# Fitting a minibinder to a Caulobacter cation transporter

A phenylalanine stands out from a β-sheet of the target, surrounded by leucines, a methionine and a rim of charged residues. The target is a cation transporter from Caulobacter, possibly just one domain of it, and the binder is a helical miniprotein of 68 residues.

Target sequence: MAEVRKVLEADPRIDSVAEVLSMHLGPQEILLGVTLDFQDHLTAADIEAASDHFADLIQGVDKRITRVFVRSGRAREAYARRAGG

Starting binder: SPLRDYVKAQERGGSLPESEVADMPYDVIKEKVPGANPETAKRFAEIVAASPRQAKEFVEEIDRVFGQ

In silico complex, binder last:
Amino acid sequence: MAEVRKVLEADPRIDSVAEVLSMHLGPQEILLGVTLDFQDHLTAADIEAASDHFADLIQGVDKRITRVFVRSGRAREAYARRAGG
Amino acid sequence: SPLRDYVKAQERGGSLPESEVADMPYDVIKEKVPGANPETAKRFAEIVAASPRQAKEFVEEIDRVFGQ
Repeated sequence: MAEVRKVLEADPRIDSVAEVLSMHLGPQEILLGVTLDFQDHLTAADIEAASDHFADLIQGVDKRITRVFVRSGRAREAYARRAGG
Repeated sequence: SPLRDYVKAQERGGSLPESEVADMPYDVIKEKVPGANPETAKRFAEIVAASPRQAKEFVEEIDRVFGQ
């Protein structure tokens, strides 16, 4: 999944990729959950459009990825998740 | 971040729009993907639940893959 992170990090709307999680439903079905730190000037509509676009891009990276779920968030705000790296 | 809070405010309903079958995504993962790491399942469920649309799509994809 390093390629997924690179694709996301290359997009100018993203300050950083806080988290990339995979869930394997089977050998041909992978779901991704990503937490992205969007640039502060983006509106909610911008974030929605970007998230839909990222889902398409990521599914093009690996055909086994059938759905991509996106949330905004920063890695530093992971106290409740104990996301130490 | 302020954008994260703004996105959540856009989910004004507070709950999943398809509330009839709006099970918590975590409960669904526990039932359908029992081999999943519990910490990963919880964090994944939080991402899915950030949007009512995504929570619905998650349940639909699980049902599609597992035949329900």

All structures and binding outcomes here come from computation, not measurement.

That phenylalanine is target F69. At the start it meets binder F44, I47 and V48 from helix 3, and Q54 and F58 from helix 4. Below, residues belong to the binder unless marked as the target's. Each mutant is built on the running best, initially the starting binder, and its mutations carry forward only where stated.

## V48N

How does V48N compare with the running best in predicted affinity?

Result: It falls far short. V48, in helix 3, rests against target F69. Asparagine still reaches the ring, but the binder shifts its pose. A polar amide probably pays to shed water here and finds no hydrogen bond in return.

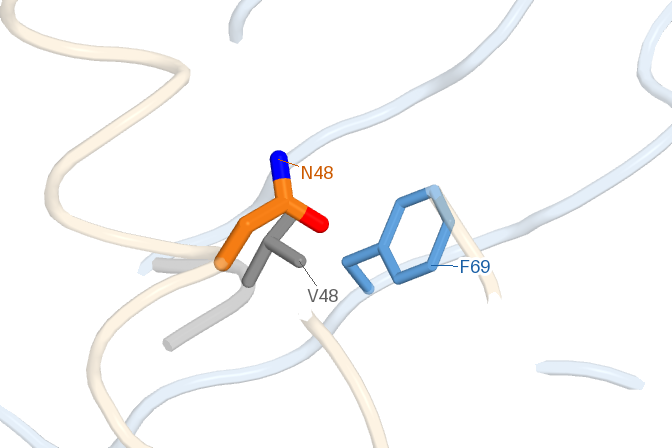
V48N beside target F69, with the old side chain gray, the new one orange and the target's residues blue. Dashes in these pictures mark polar contacts in a single prediction; some don't hold up in repeat predictions, and the text doesn't count them.

## L3N

In what direction, if any, does L3N move predicted binding?

Result: It stays about level. Neither residue at this helix 1 position holds a steady contact with the target, which may explain why polarity is tolerated. Elsewhere, V33 picks up target L25.

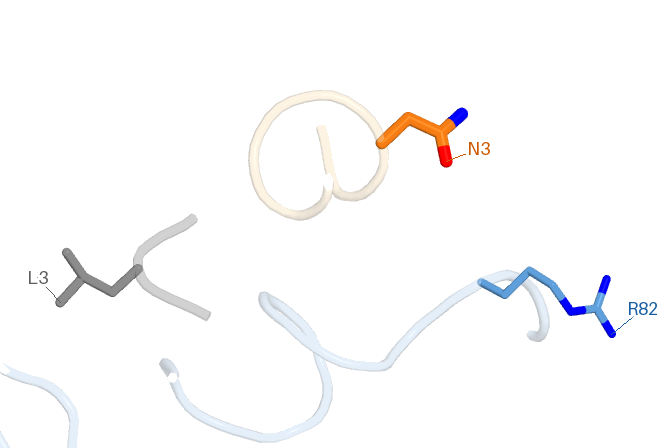
L3N with target R82, the old binder laid onto the new pose.

## P25V

What consequence does P25V have for modelled binding?

Result: It becomes stronger, and P25V joins the running best. Neither proline nor valine at this helix 2 position keeps contact with the target, so contacts do not explain the gain. An effect on the binder's own backbone is possible.

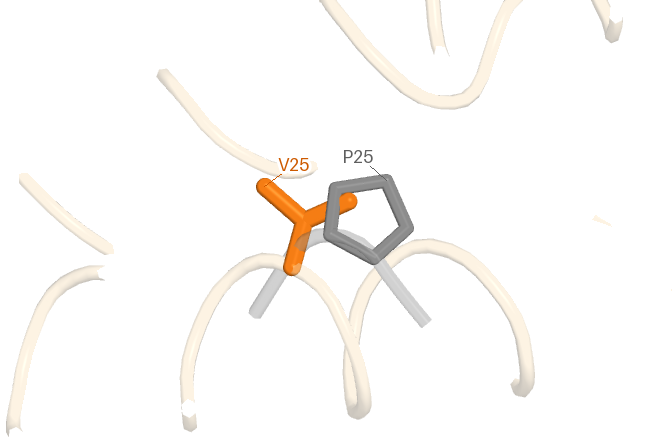
P25V, with no target residue near enough to draw.

## F44Y

What does F44Y do to the computed interaction?

Result: It loosens it. F44, in helix 3, lies across target L21, M23, L31, L32, G33 and F69. Tyrosine keeps these neighbours, and E57 gains contact with target F69. The likely cost is burying a hydroxyl in a nonpolar patch.

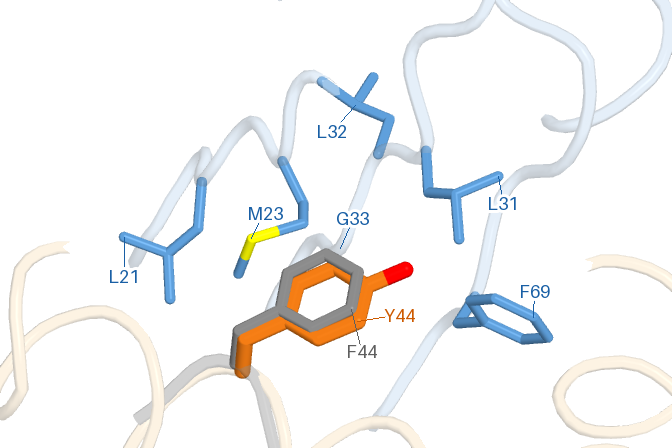
F44Y among target L21, M23, L31, L32, G33 and F69.

## A36I

Is A36I expected to raise or lower binding?

Result: Neither, most likely. This loop residue touches target M23 as either alanine or isoleucine. The larger side chain finds no new partner, so its extra nonpolar surface seems to go unused.

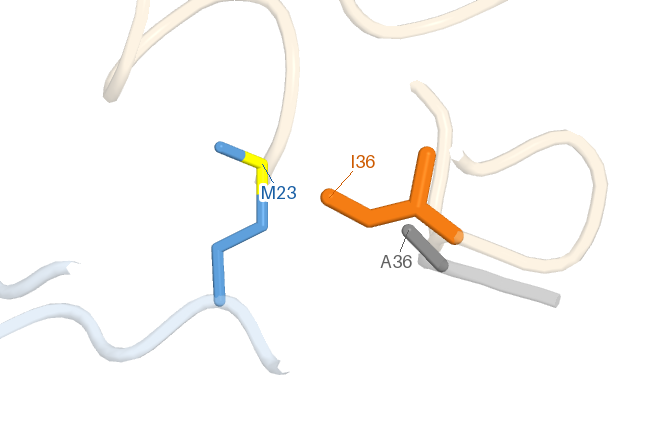
A36I next to target M23.

## E46D

Does E46D improve predicted binding?

Result: No, it is on a par with the running best. Both acids at this helix 3 position only graze target R71, so shortening the side chain while keeping its charge probably sacrifices little. R43 gains contact with target L21.

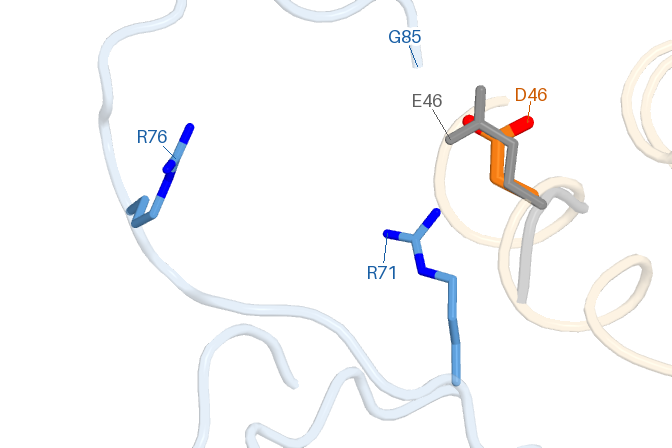
E46D with target R71, R76 and G85.

## V48M and I62V

How does the mutant with V48M and I62V compare in predicted affinity?

Result: It falls short of the running best. M48 still meets target F69, but shortening I62 in helix 4 removes its contact with target L25. Contacts also lapse between A36 and target M23, I47 and target V34, and E61 and target L31, while E18 and E46 gain polar links to target R71. Methionine may crowd the interface, or valine may leave a gap; the two cannot be separated here.

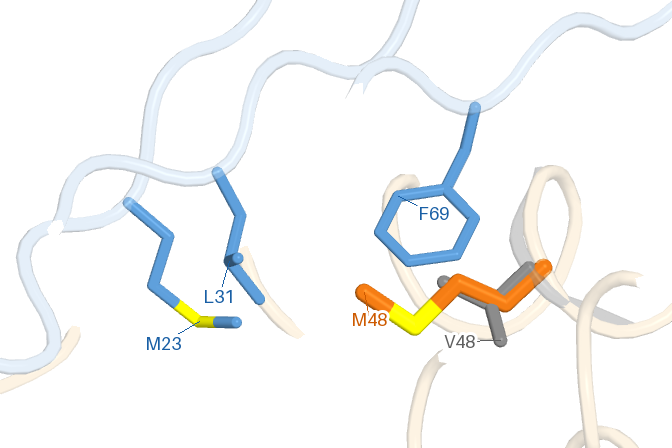
V48M with target M23, L31 and F69.

## F44M

Which way, if any, does F44M move computed binding?

Result: It stays roughly put. Methionine loses target F69 but keeps the rest of the phenylalanine's patch. Elsewhere, E18 and E46 gain links to target R71, while A36 loses target M23 and E61 loses target L31. Set beside F44Y, this suggests that nonpolar character matters more than a ring.

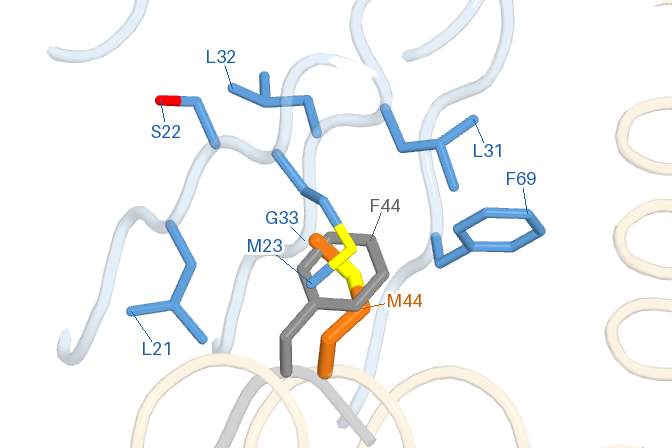
F44M among target L21, M23, L31, F69 and their neighbours.

## F66L

What does F66L mean for predicted binding?

Result: It is essentially unchanged. F66, in helix 4, leans on target L25, which leucine only brushes. Meanwhile R43 reaches target L21, and E60 forms a salt bridge with target R67. Either the ring contributes little or these gains offset its loss.

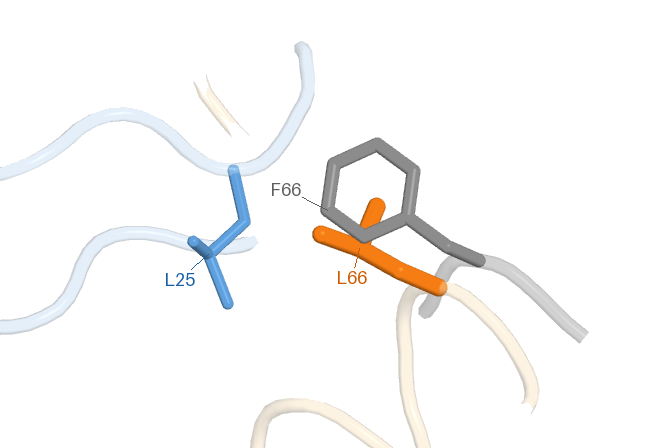
F66L beside target L25.

## E61Y

What does E61Y do to the modelled interaction?

Result: It loosens it. E61, in helix 4, touches target L31, hydrogen-bonds to target T66 and forms a salt bridge with target R67. Tyrosine keeps the hydrogen bond and reaches target L25, but gives up the bridge. I62 and F66 lose target L25, V33 loses target M23, and positive R64 now sits near target R67. Both lost charge pairing and added bulk could contribute.

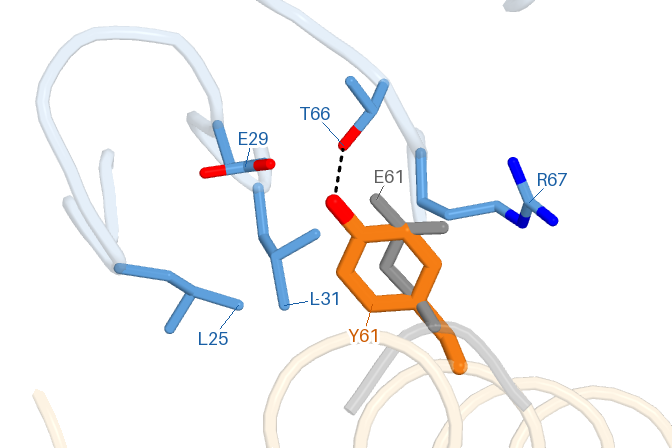
E61Y with target L25, E29, L31, T66 and R67.

## S19V and R43E

Are S19V and R43E together expected to raise or lower binding?

Result: Raise it, most likely, and both enter the running best. S19, in helix 2, has no steady target partner, whereas valine nestles against Y79 and A83 on a target helix. E18, A22 and E46 also gain target Y79, while A50 loses target R71. In helix 3, R43E trades a salt bridge with target E19 for a close approach of like charges. That looks unfavorable, so the new helix contacts are a plausible source of the gain, but neither mutation is tested alone.

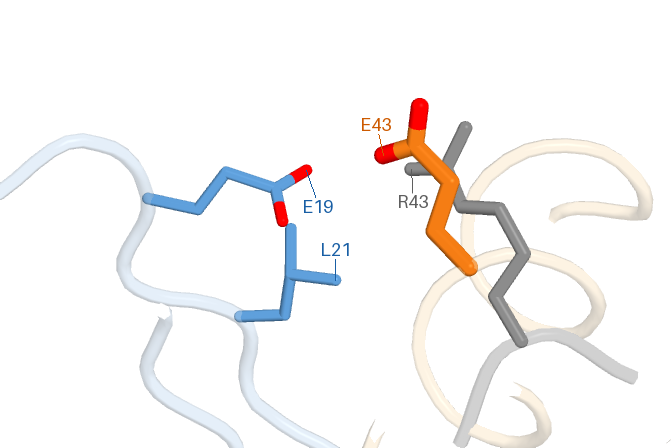
R43E with target E19 and L21.

## E18D and F44I

Do E18D and F44I improve computed binding?

Result: No, it is about equal. Aspartate at position 18, in helix 2, preserves the contact with target Y79 and the salt bridge with target R82. Isoleucine at 44 retains only target L21, and several nearby contacts lapse. The contacts do not explain such tolerance, though position 44 again stays nonpolar.

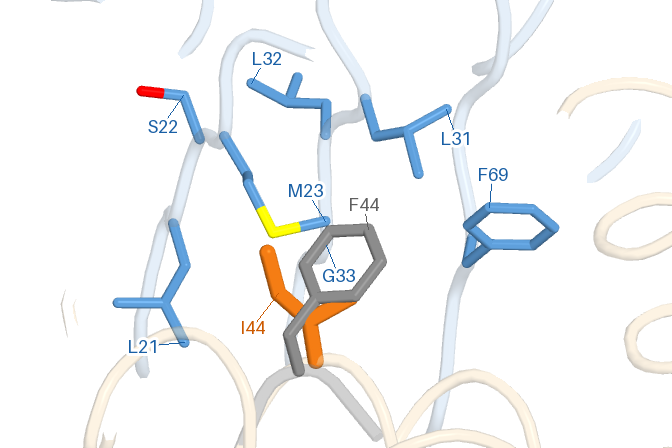
F44I with target L21, M23, L31, F69 and their neighbours.

## D23S and R53K

How does the mutant with D23S and R53K compare in predicted affinity?

Result: It closely matches the running best. Position 23, in helix 2, has no lasting target contact either way. R53, in helix 4, forms salt bridges with target E48 and D52, while lysine keeps only the latter. That pairing may be enough.

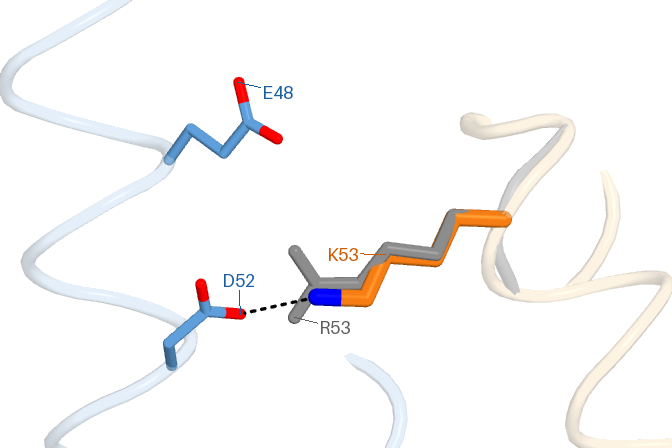
R53K facing target E48 and D52.

## E18Y and F58W

In what direction, if any, do E18Y and F58W move modelled binding?

Result: Downward. Y18 stays against target Y79 but forfeits the salt bridge with target R82. In helix 4, W58 keeps target L31 and F69 and extends to target M23, which A36 loses. The missing charge or crowding by tryptophan could be responsible.

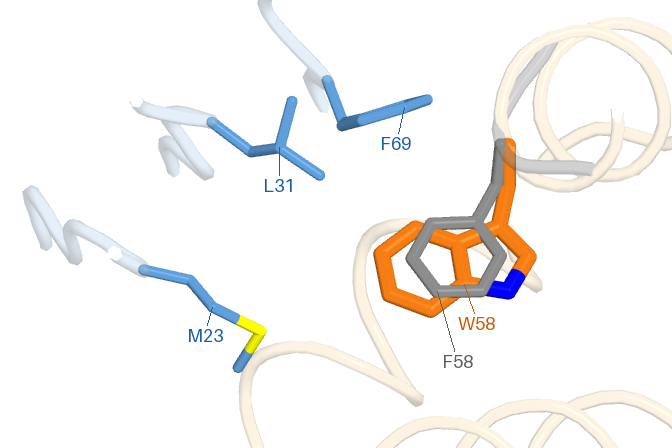
F58W with target M23, L31 and F69.

## R53K

What consequence does R53K alone have for predicted binding?

Result: None of note. Lysine again gives up target E48 and holds the salt bridge with target D52. Arginine's broader charged tip appears dispensable when a positive charge remains.

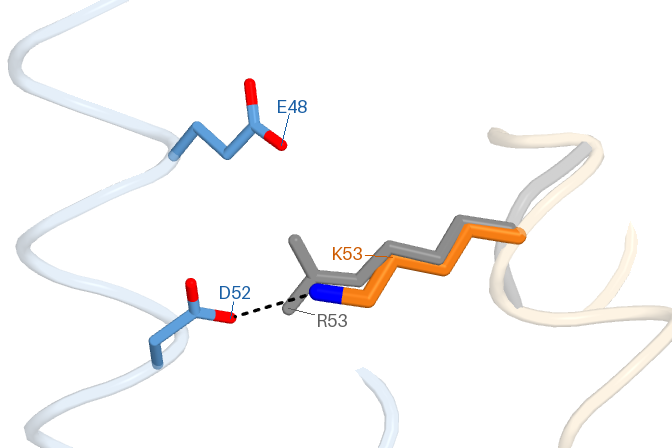
R53K with target E48 and D52.

## D23S

What does D23S alone do to the computed interaction?

Result: Nothing notable; the interaction holds. Neither aspartate nor serine engages the target steadily. With R53K also neutral alone, their combined mutant is unlikely to conceal opposing effects.

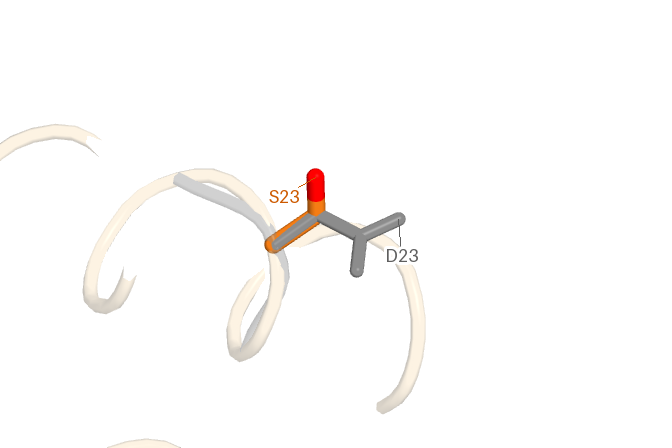
D23S, with no target residue close enough to show.

## A41Q

Is A41Q expected to raise or lower binding?

Result: Probably neither. Alanine at this helix 3 position just skims target M23, and glutamine does no more despite its length. E43 gains contacts with target E19 and L21, to no evident benefit.

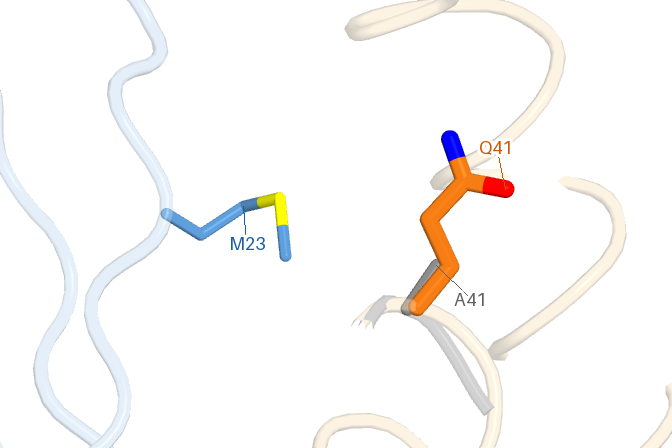
A41Q near target M23.

## Q10N

Does Q10N improve predicted binding?

Result: Yes, it improves, and Q10N joins the running best. This helix 1 side chain keeps its amide and shortens by one carbon. Neither version has a steady target contact, so the interface offers no explanation.

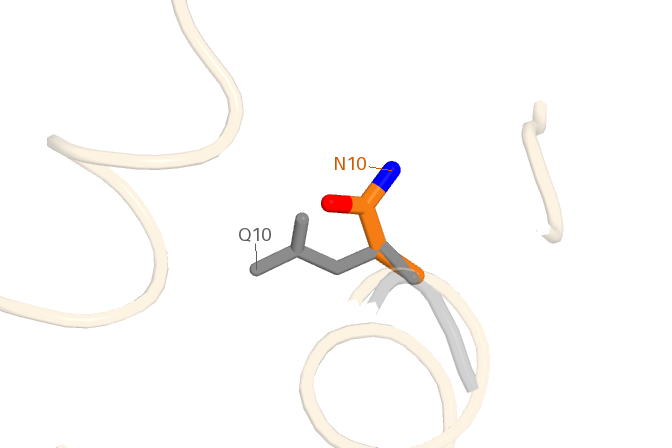
Q10N, with no target residue within drawing range.

## E18A and E57N

How does the mutant with E18A and E57N compare in predicted affinity?

Result: It closely matches the running best. There, E18 touches target Y79 but no longer bridges to target R82, and alanine preserves the ring contact. In helix 4, both E57 and N57 only brush target R67 and F69. Neither charge seems essential in this setting.

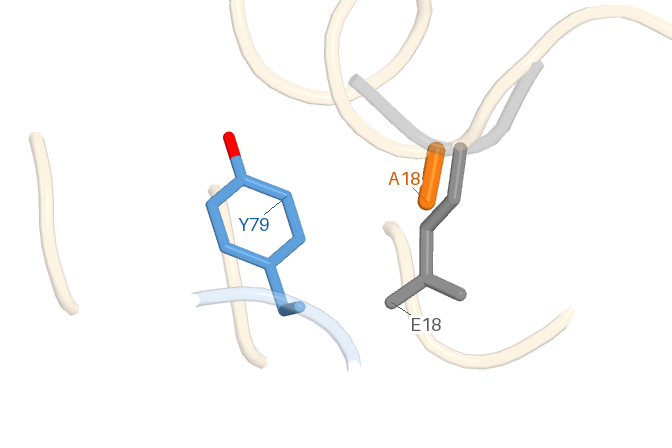
E18A beside target Y79.

## The resulting design

The overall best carries Q10N, S19V, P25V and R43E, and is predicted to bind far better than the starting binder.

Final sequence: SPLRDYVKANERGGSLPEVEVADMVYDVIKEKVPGANPETAKEFAEIVAASPRQAKEFVEEIDRVFGQ

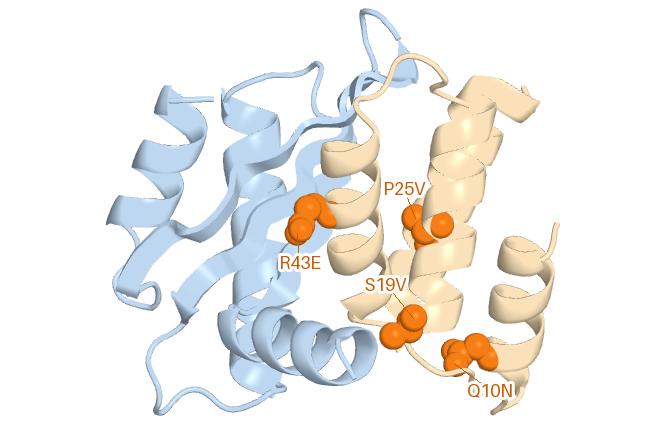
The final complex, with the target pale blue, the binder pale orange and the side chains that differ from the start as orange spheres.

## What this target wants from a binder

The predictions favor a nonpolar face over target L21, M23, L25, L31 and F69. Binder F44, I47, V48 and F58 form its centre, with I29, V33 and A36 covering target M23, and I62, V65 and F66 covering target L25. Valine is the preferred residue of those tried at 48. Position 44 accepts methionine and, alongside E18D, isoleucine; position 66 accepts leucine.

Around the rim, the favored design pairs an acid at 61 with target T66 and R67, and a base at 53, either arginine or lysine, with target D52. Q54 hydrogen-bonds to the backbone of target V70. E43 and E46 pair with target R71, although E43 remains near the like charge of target E19. Small nonpolar V19 and A22 extend the interface to target Y79, a feature that arrives with S19V and R43E together. The predictions also favor V25 and N10, for reasons the contacts leave open.

They argue most strongly against asparagine at 48, and also against tyrosine at 44 or 61. V48M with I62V, and E18Y with F58W, are disfavored as pairs, which suggests caution about adding bulk around target F69.